Mutating a minibinder against a Rhodomicrobium response regulator receiver

Target sequence: MRASLPTEPASERDDLKAENPIEGVRVFFVEDEVLVAMLMEDFLEELGCVVAASAHRVGAALQKIEQVKFDVAVLDINVAGETVTPVAEELERRSIPFIFASGYCGNVLDDRFAGRPLLIKPFGQADLAAALLKALAKPAE

Starting binder, 72 residues: NREERRIELLIRLYLLTIEYENAIRVYRRIERKLRRYGENNPYYRFVRRKAFRVIIRAYDQMVEALRELAQL

The predicted pose of the binder on its target:
Amino acid sequence: MRASLPTEPASERDDLKAENPIEGVRVFFVEDEVLVAMLMEDFLEELGCVVAASAHRVGAALQKIEQVKFDVAVLDINVAGETVTPVAEELERRSIPFIFASGYCGNVLDDRFAGRPLLIKPFGQADLAAALLKALAKPAE
Amino acid sequence: NREERRIELLIRLYLLTIEYENAIRVYRRIERKLRRYGENNPYYRFVRRKAFRVIIRAYDQMVEALRELAQL
Repeated sequence: MRASLPTEPASERDDLKAENPIEGVRVFFVEDEVLVAMLMEDFLEELGCVVAASAHRVGAALQKIEQVKFDVAVLDINVAGETVTPVAEELERRSIPFIFASGYCGNVLDDRFAGRPLLIKPFGQADLAAALLKALAKPAE
Repeated sequence: NREERRIELLIRLYLLTIEYENAIRVYRRIERKLRRYGENNPYYRFVRRKAFRVIIRAYDQMVEALRELAQL
């Protein structure tokens, strides 16, 4: 009869959902490198997140922020030769949490953003999840 | 010193492993898209080629790091 294996009650499934605190979180990301962008989508999907939008240029990112609702952003520090600073400033104005991603250890963020989580490339799925949780637990400063 | 170099090589191997695995994930995702939507899509073929180059480079660099580690 069913499978109502007495060993797997519905409450265990509910516990698993409650233990995925970023499921359904809407993520916006800015990334100009196609491999990293596809990797980001794959990681976010596996984490249960929703890719709300993405952009590969600073100007497009600023337009998307006005048009799309999301809960957290991931910002590559260098986007097609531009710094991502204008996007970070706009997110601060809107009190939207965000994290940075960097492919270069020597690149320096503006001191204004020193408290934001930073992902160093290459990063894994667990690193991304941890940074997103950190950003969401600590509202925008 | 020898022990500091050993640690540097182990860290490099760890980071190369992540890069290698990430490139393989993208490669496999693109392979599925090409099978589903047509093998001649030039964008997916371009990304597949980029992912393949990263896979090969990371593997070669891991071999080099392992050989140096073995000489310490």

The site on this receiver domain combined a hydrophobic patch (V34, L35, M38, L39, F43), an acidic stretch (E41, D42, E45, E46), and loop residues P122, F123 and G124, followed by Q125. The binder met it with two helices. All structures and outcomes here were computed, and none was confirmed by experiment. Each round mutated the best design so far, and mutations were discarded unless noted.

Round 1. I18P, R25N and R29Y altered the binder's first helix. I18 had packed on target P122 and F123, R25 had lain against F43 and formed salt bridges with D42 and E46, and R29 had paired with D42 and E45. By the model's reckoning, the variant was a far weaker binder than the start. No reliable pose emerged. Proline disrupts helices, which may have compounded the loss of two positive charges.

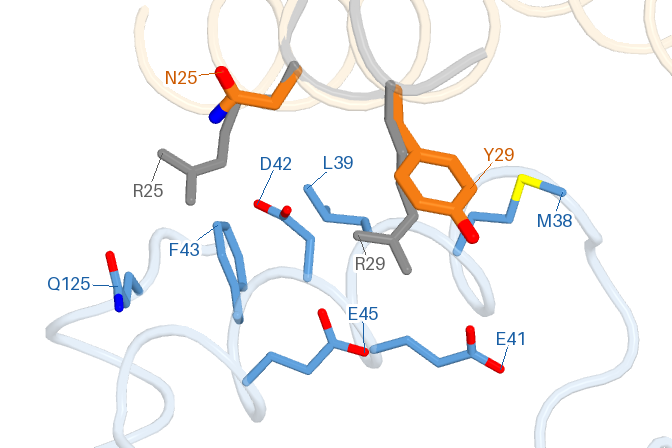
R25N and R29Y overlaid on the earlier pose near target D42, F43 and E45, with old side chains gray, new ones orange and target residues blue. Here and below, any dashes link polar atoms that lie close in one sampled model; the discussion ignores those that don't recur across predictions.

Round 2. R29Y was paired with Y44F, removing the salt bridges to target D42 and E45 and the hydroxyl of a tyrosine that touched M38. The predicted effect was to reduce binding sharply. The complex was too uncertain to show which mutation mattered.

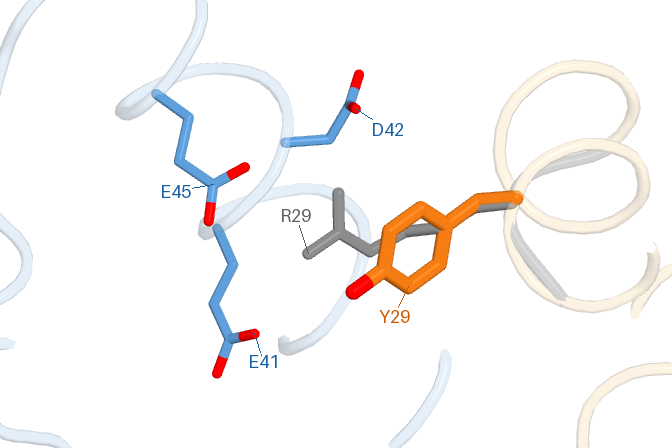
R29Y overlaid on the earlier pose beside target E41, D42 and E45.

Round 3. I18S, E19A and R25L replaced two residues resting on target P122 and the arginine bridging to D42 and E46. Predicted binding dropped steeply. The binder found no definite placement, perhaps because smaller side chains covered the loop poorly and leucine could not pair with acids.

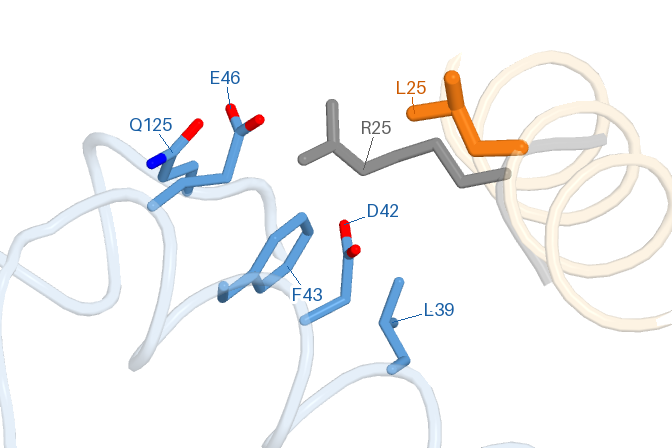
R25L overlaid on the earlier pose near target D42, F43 and E46.

Round 4. I18L reshaped the contact with target P122 and F123, while A51H enlarged a second-helix residue that grazed L35. Versus the start, the variant was predicted to be much the weaker binder. Its pose was unresolved. Leucine's different branching may have fitted badly, or histidine may have crowded L35.

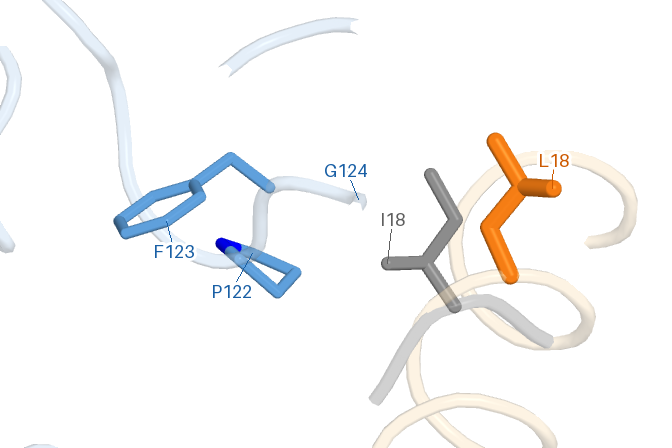
I18L overlaid on the earlier pose beside target P122, F123 and G124.

Round 5. R25Y and V47Y put tyrosines in place of the arginine facing target D42 and E46 and a valine packed on V34 and M38. Together they were a major setback for modelled binding. No dependable arrangement appeared. Lost charge pairing and excess bulk against the hydrophobic patch were both plausible causes.

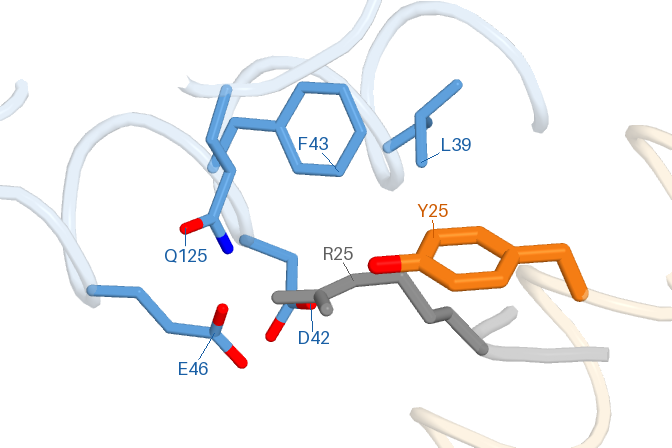
R25Y near target L39, D42, F43 and E46.

Round 6. Y43F and K50Q changed two residues touching target V34. Y43 had also met M38, while K50 had touched L35 and formed a salt bridge with E33. The model judged this variant a far weaker binder and could not place it with confidence. The missing hydroxyl, the missing charge or both could have been responsible.

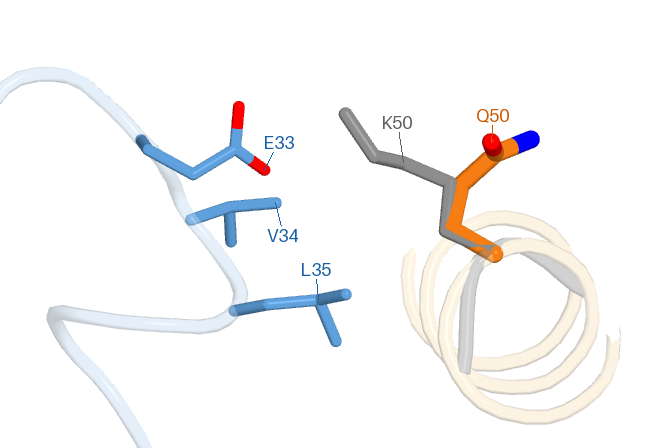
K50Q overlaid on the earlier pose beside target E33, V34 and L35.

Round 7. R25M, Y44F and A51I made three positions more hydrophobic. The old residues had contacted the target at D42, F43 and E46, at M38, and faintly at L35, respectively. The computed effect was a large reduction in binding, without a settled pose. Methionine kept much of arginine's reach, but probably could not replace its polar interactions.

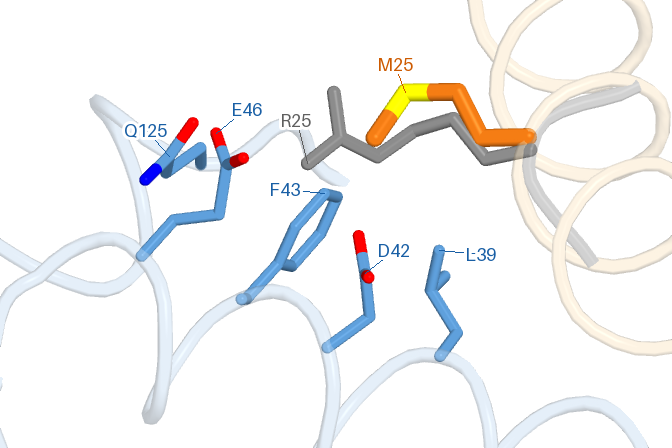
R25M overlaid on the earlier pose near target D42, F43 and E46.

Round 8. N22W, R29F and A51M came next. N22 had packed on target L39 and hydrogen-bonded to the F123 backbone, R29 had paired with D42 and E45, and A51 had brushed L35. Expected binding fell a long way. The geometry remained uncertain, though tryptophan may have been too large to occupy asparagine's place.

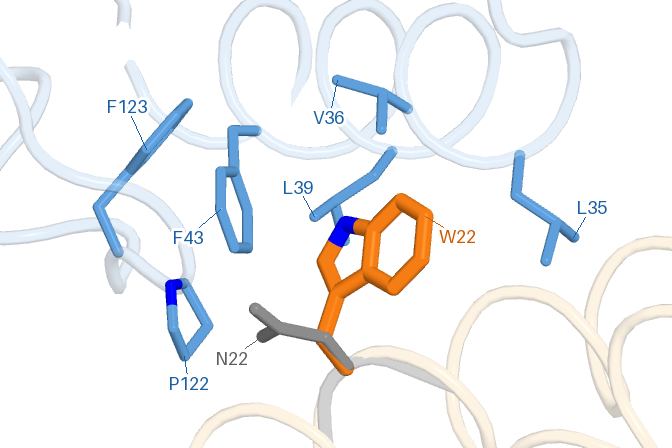
N22W overlaid on the earlier pose near target L39, P122 and F123.

Round 9. E39Q and R57S changed binder residues without steady target contacts, while K50E reversed the charge facing target E33. Against the start, this was predicted to be by far the weaker binder. No convincing pose formed. Repulsion between the two glutamates was a reasonable suspect, although K50E was not tested alone.

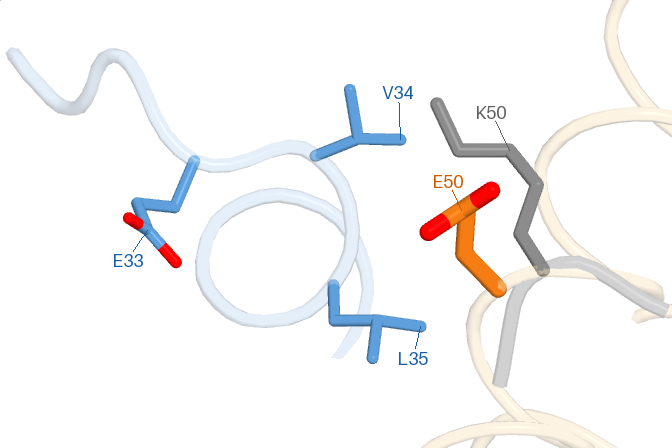
K50E beside target E33, V34 and L35.

Round 10. E19A shortened a residue touching target P122, while K50Y and A51L replaced the lysine paired with E33 and the alanine near L35. The combination was a severe setback for predicted binding. Its docking was unclear, but it gave up a salt bridge and may have overfilled the space around L35.

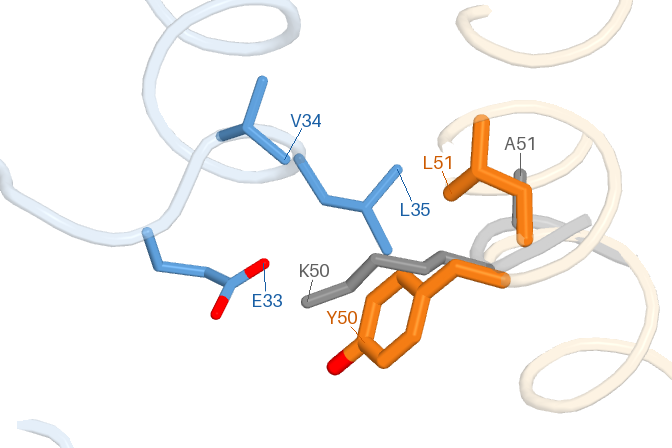
K50Y and A51L overlaid on the earlier pose beside target E33, V34 and L35.

Round 11. N22T, V26A and I30V altered the asparagine bonded to the target's F123 backbone and two residues packed on M38, with V26 also reaching L39. By the model's estimate, the variant was a weaker binder. It lacked a trustworthy pose, and the shorter side chains may have left gaps over the hydrophobic patch.

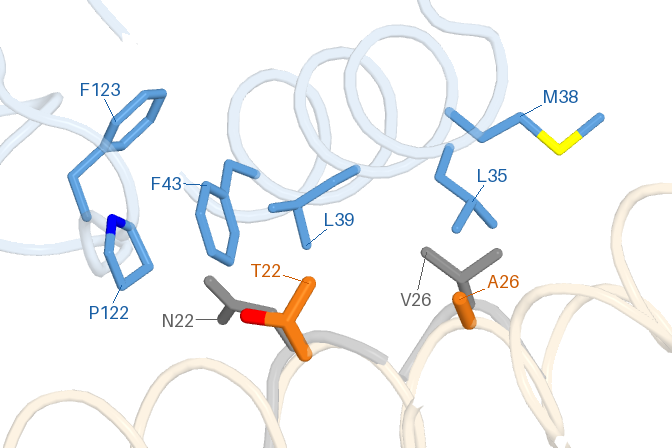
N22T and V26A overlaid on the earlier pose near target M38, L39 and F123.

Round 12. I18T and R29Q put neutral polar residues where isoleucine had met target P122 and F123 and arginine had met D42 and E45. The modelled effect was to reduce binding greatly. No clear complex resulted. Threonine kept isoleucine's branching but offered less hydrophobic surface, one possible explanation.

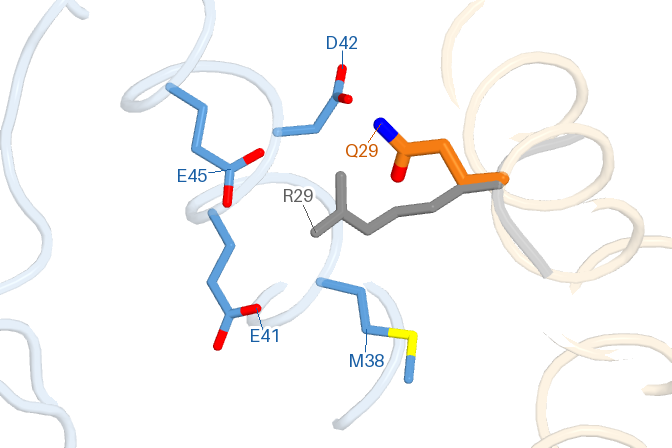
R29Q overlaid on the earlier pose near target E41, D42 and E45.

Round 13. L15F replaced a leucine that only skimmed target P122, and R45Q an arginine with no steady target contact. Predicted binding rose substantially, and this became the best design so far. F15 now packed on P122, Q45 stayed clear of the target, and binder R25 gained a hydrogen bond to Q125. Aromatic rings stack well on proline, making L15F the likelier contributor, though the pair was never separated.

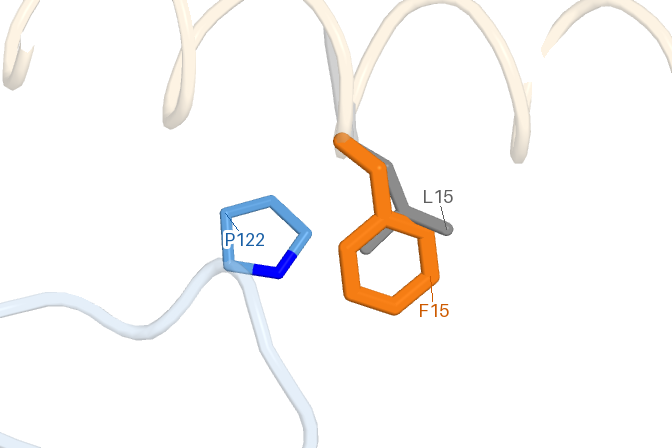
L15F beside target P122.

Round 14. E19W, R29F and F46S were added to that design. E19 had touched target P122, R29 now had salt bridges with E41, D42 and E45, and F46 had no steady contact. Versus the best design so far, the variant was predicted to be the stronger binder, and all three mutations were kept. W19 packed on P122, F29 lay against M38, E41 and D42, and S46 made no lasting contact. Binder V26 and A51 gained packing on L35, while R25 lost target L39, V26 lost M38 and Y43 lost V34. New aromatic packing may have outweighed the lost salt bridges. R29F had also appeared in round 8, so its value may have depended on the accompanying mutations.

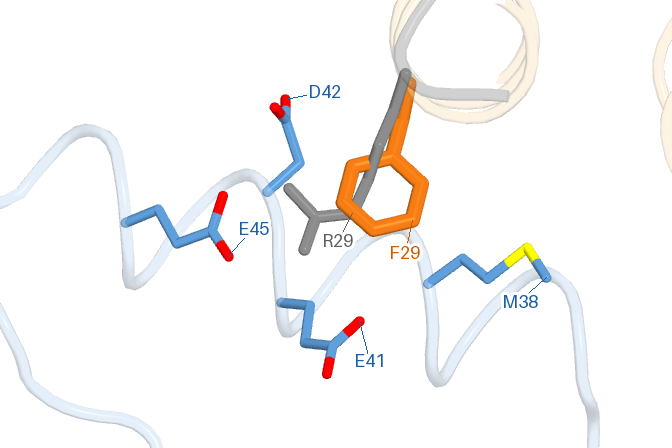
R29F near target M38, E41, D42 and E45, with the old binder overlaid on the new pose.

Round 15. I18Q and Y43F changed the residues packed on target P122 and F123 and on M38, respectively. They were a large setback for computed binding relative to round 14. The pose became uncertain, possibly because polar glutamine suited the hydrophobic loop contact poorly.

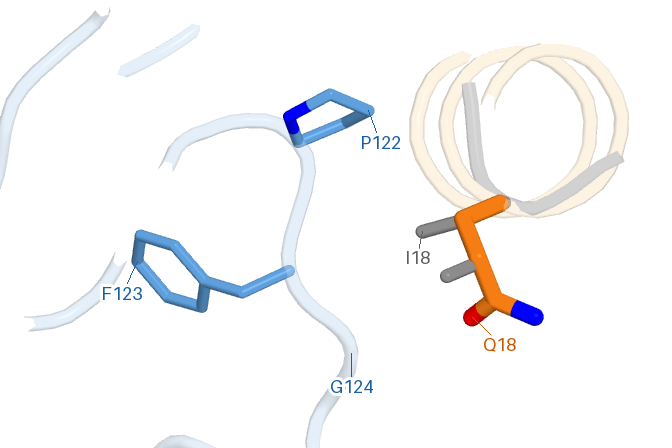
I18Q overlaid on the earlier pose beside target P122, F123 and G124.

Round 16. I7R, L16A and E21K changed three first-helix residues without steady target contacts. The model rated the variant a weaker binder than the best design so far. The new residues also stayed off the target, while binder F15 gained packing on Y104 and K50 a salt bridge with E33. These contacts did not explain the decline.

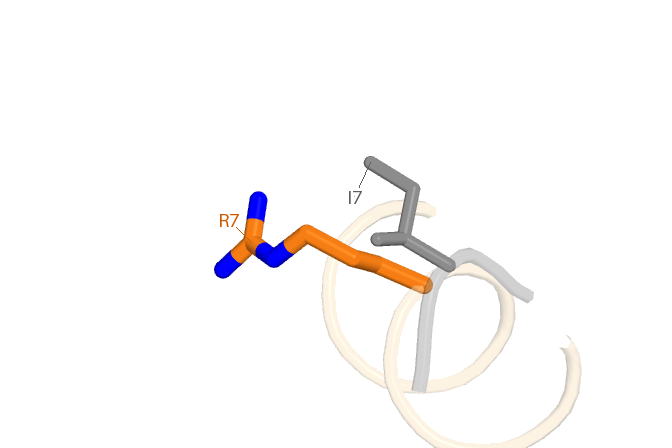
I7R, with no target residue close enough to be drawn.

Round 17. I18Q and Y43F returned, again altering contacts with target P122, F123 and M38, alongside Y20H at a position with no steady contact. The predicted effect was to reduce binding heavily, leaving no credible pose. Round 15 suggested that the shared pair was enough to account for this.

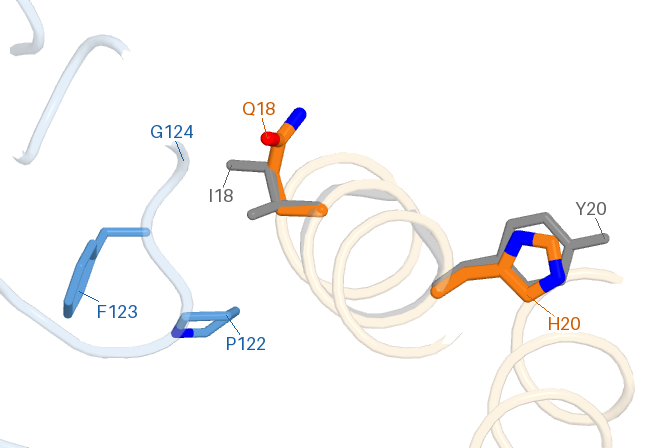
I18Q and Y20H overlaid on the earlier pose, with target P122, F123 and G124.

The best design overall came from round 14 and carried L15F, E19W, R29F, R45Q and F46S. It had a confidently modelled interface and was predicted to bind far better than the start.

Final binder: NREERRIELLIRLYFLTIWYENAIRVYRFIERKLRRYGENNPYYQSVRRKAFRVIIRAYDQMVEALRELAQL

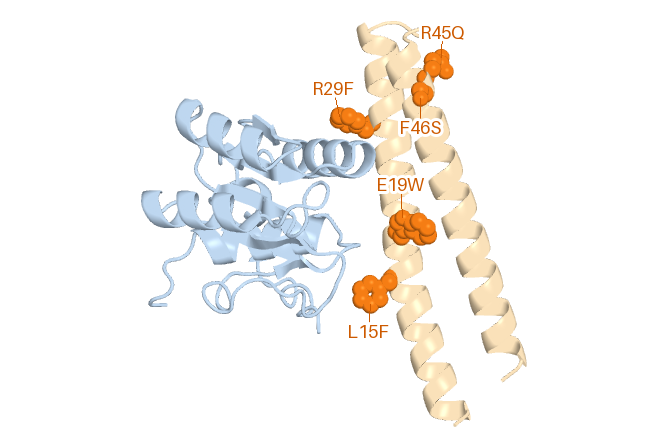
The final complex, with the target pale blue, the binder pale orange and side chains that differ from the start as orange spheres.

Since mutations always came in groups, the preferences at individual positions remain inferences. The predictions favored aromatic residues at binder positions 15 and 19, with I18 between them, to cover target P122 and F123. They favored keeping N22 for its hydrogen bond to the F123 backbone, and R25 for its interactions with D42 and Q125. Position 29 accepted phenylalanine against M38 in the final design, where binder R32 also paired with D42. Binder V26, I30, Y43, Y44, V47, K50 and a small A51 covered the hydrophobic patch around target V34, L35, M38 and L39.

The predictions argued against replacing I18, N22, R25 or K50, enlarging V47 or A51, trimming V26 and I30, or removing the hydroxyls of Y43 and Y44, since every variant containing such a change fared worse. Overall, they favored preserving this core and adding aromatic packing around it.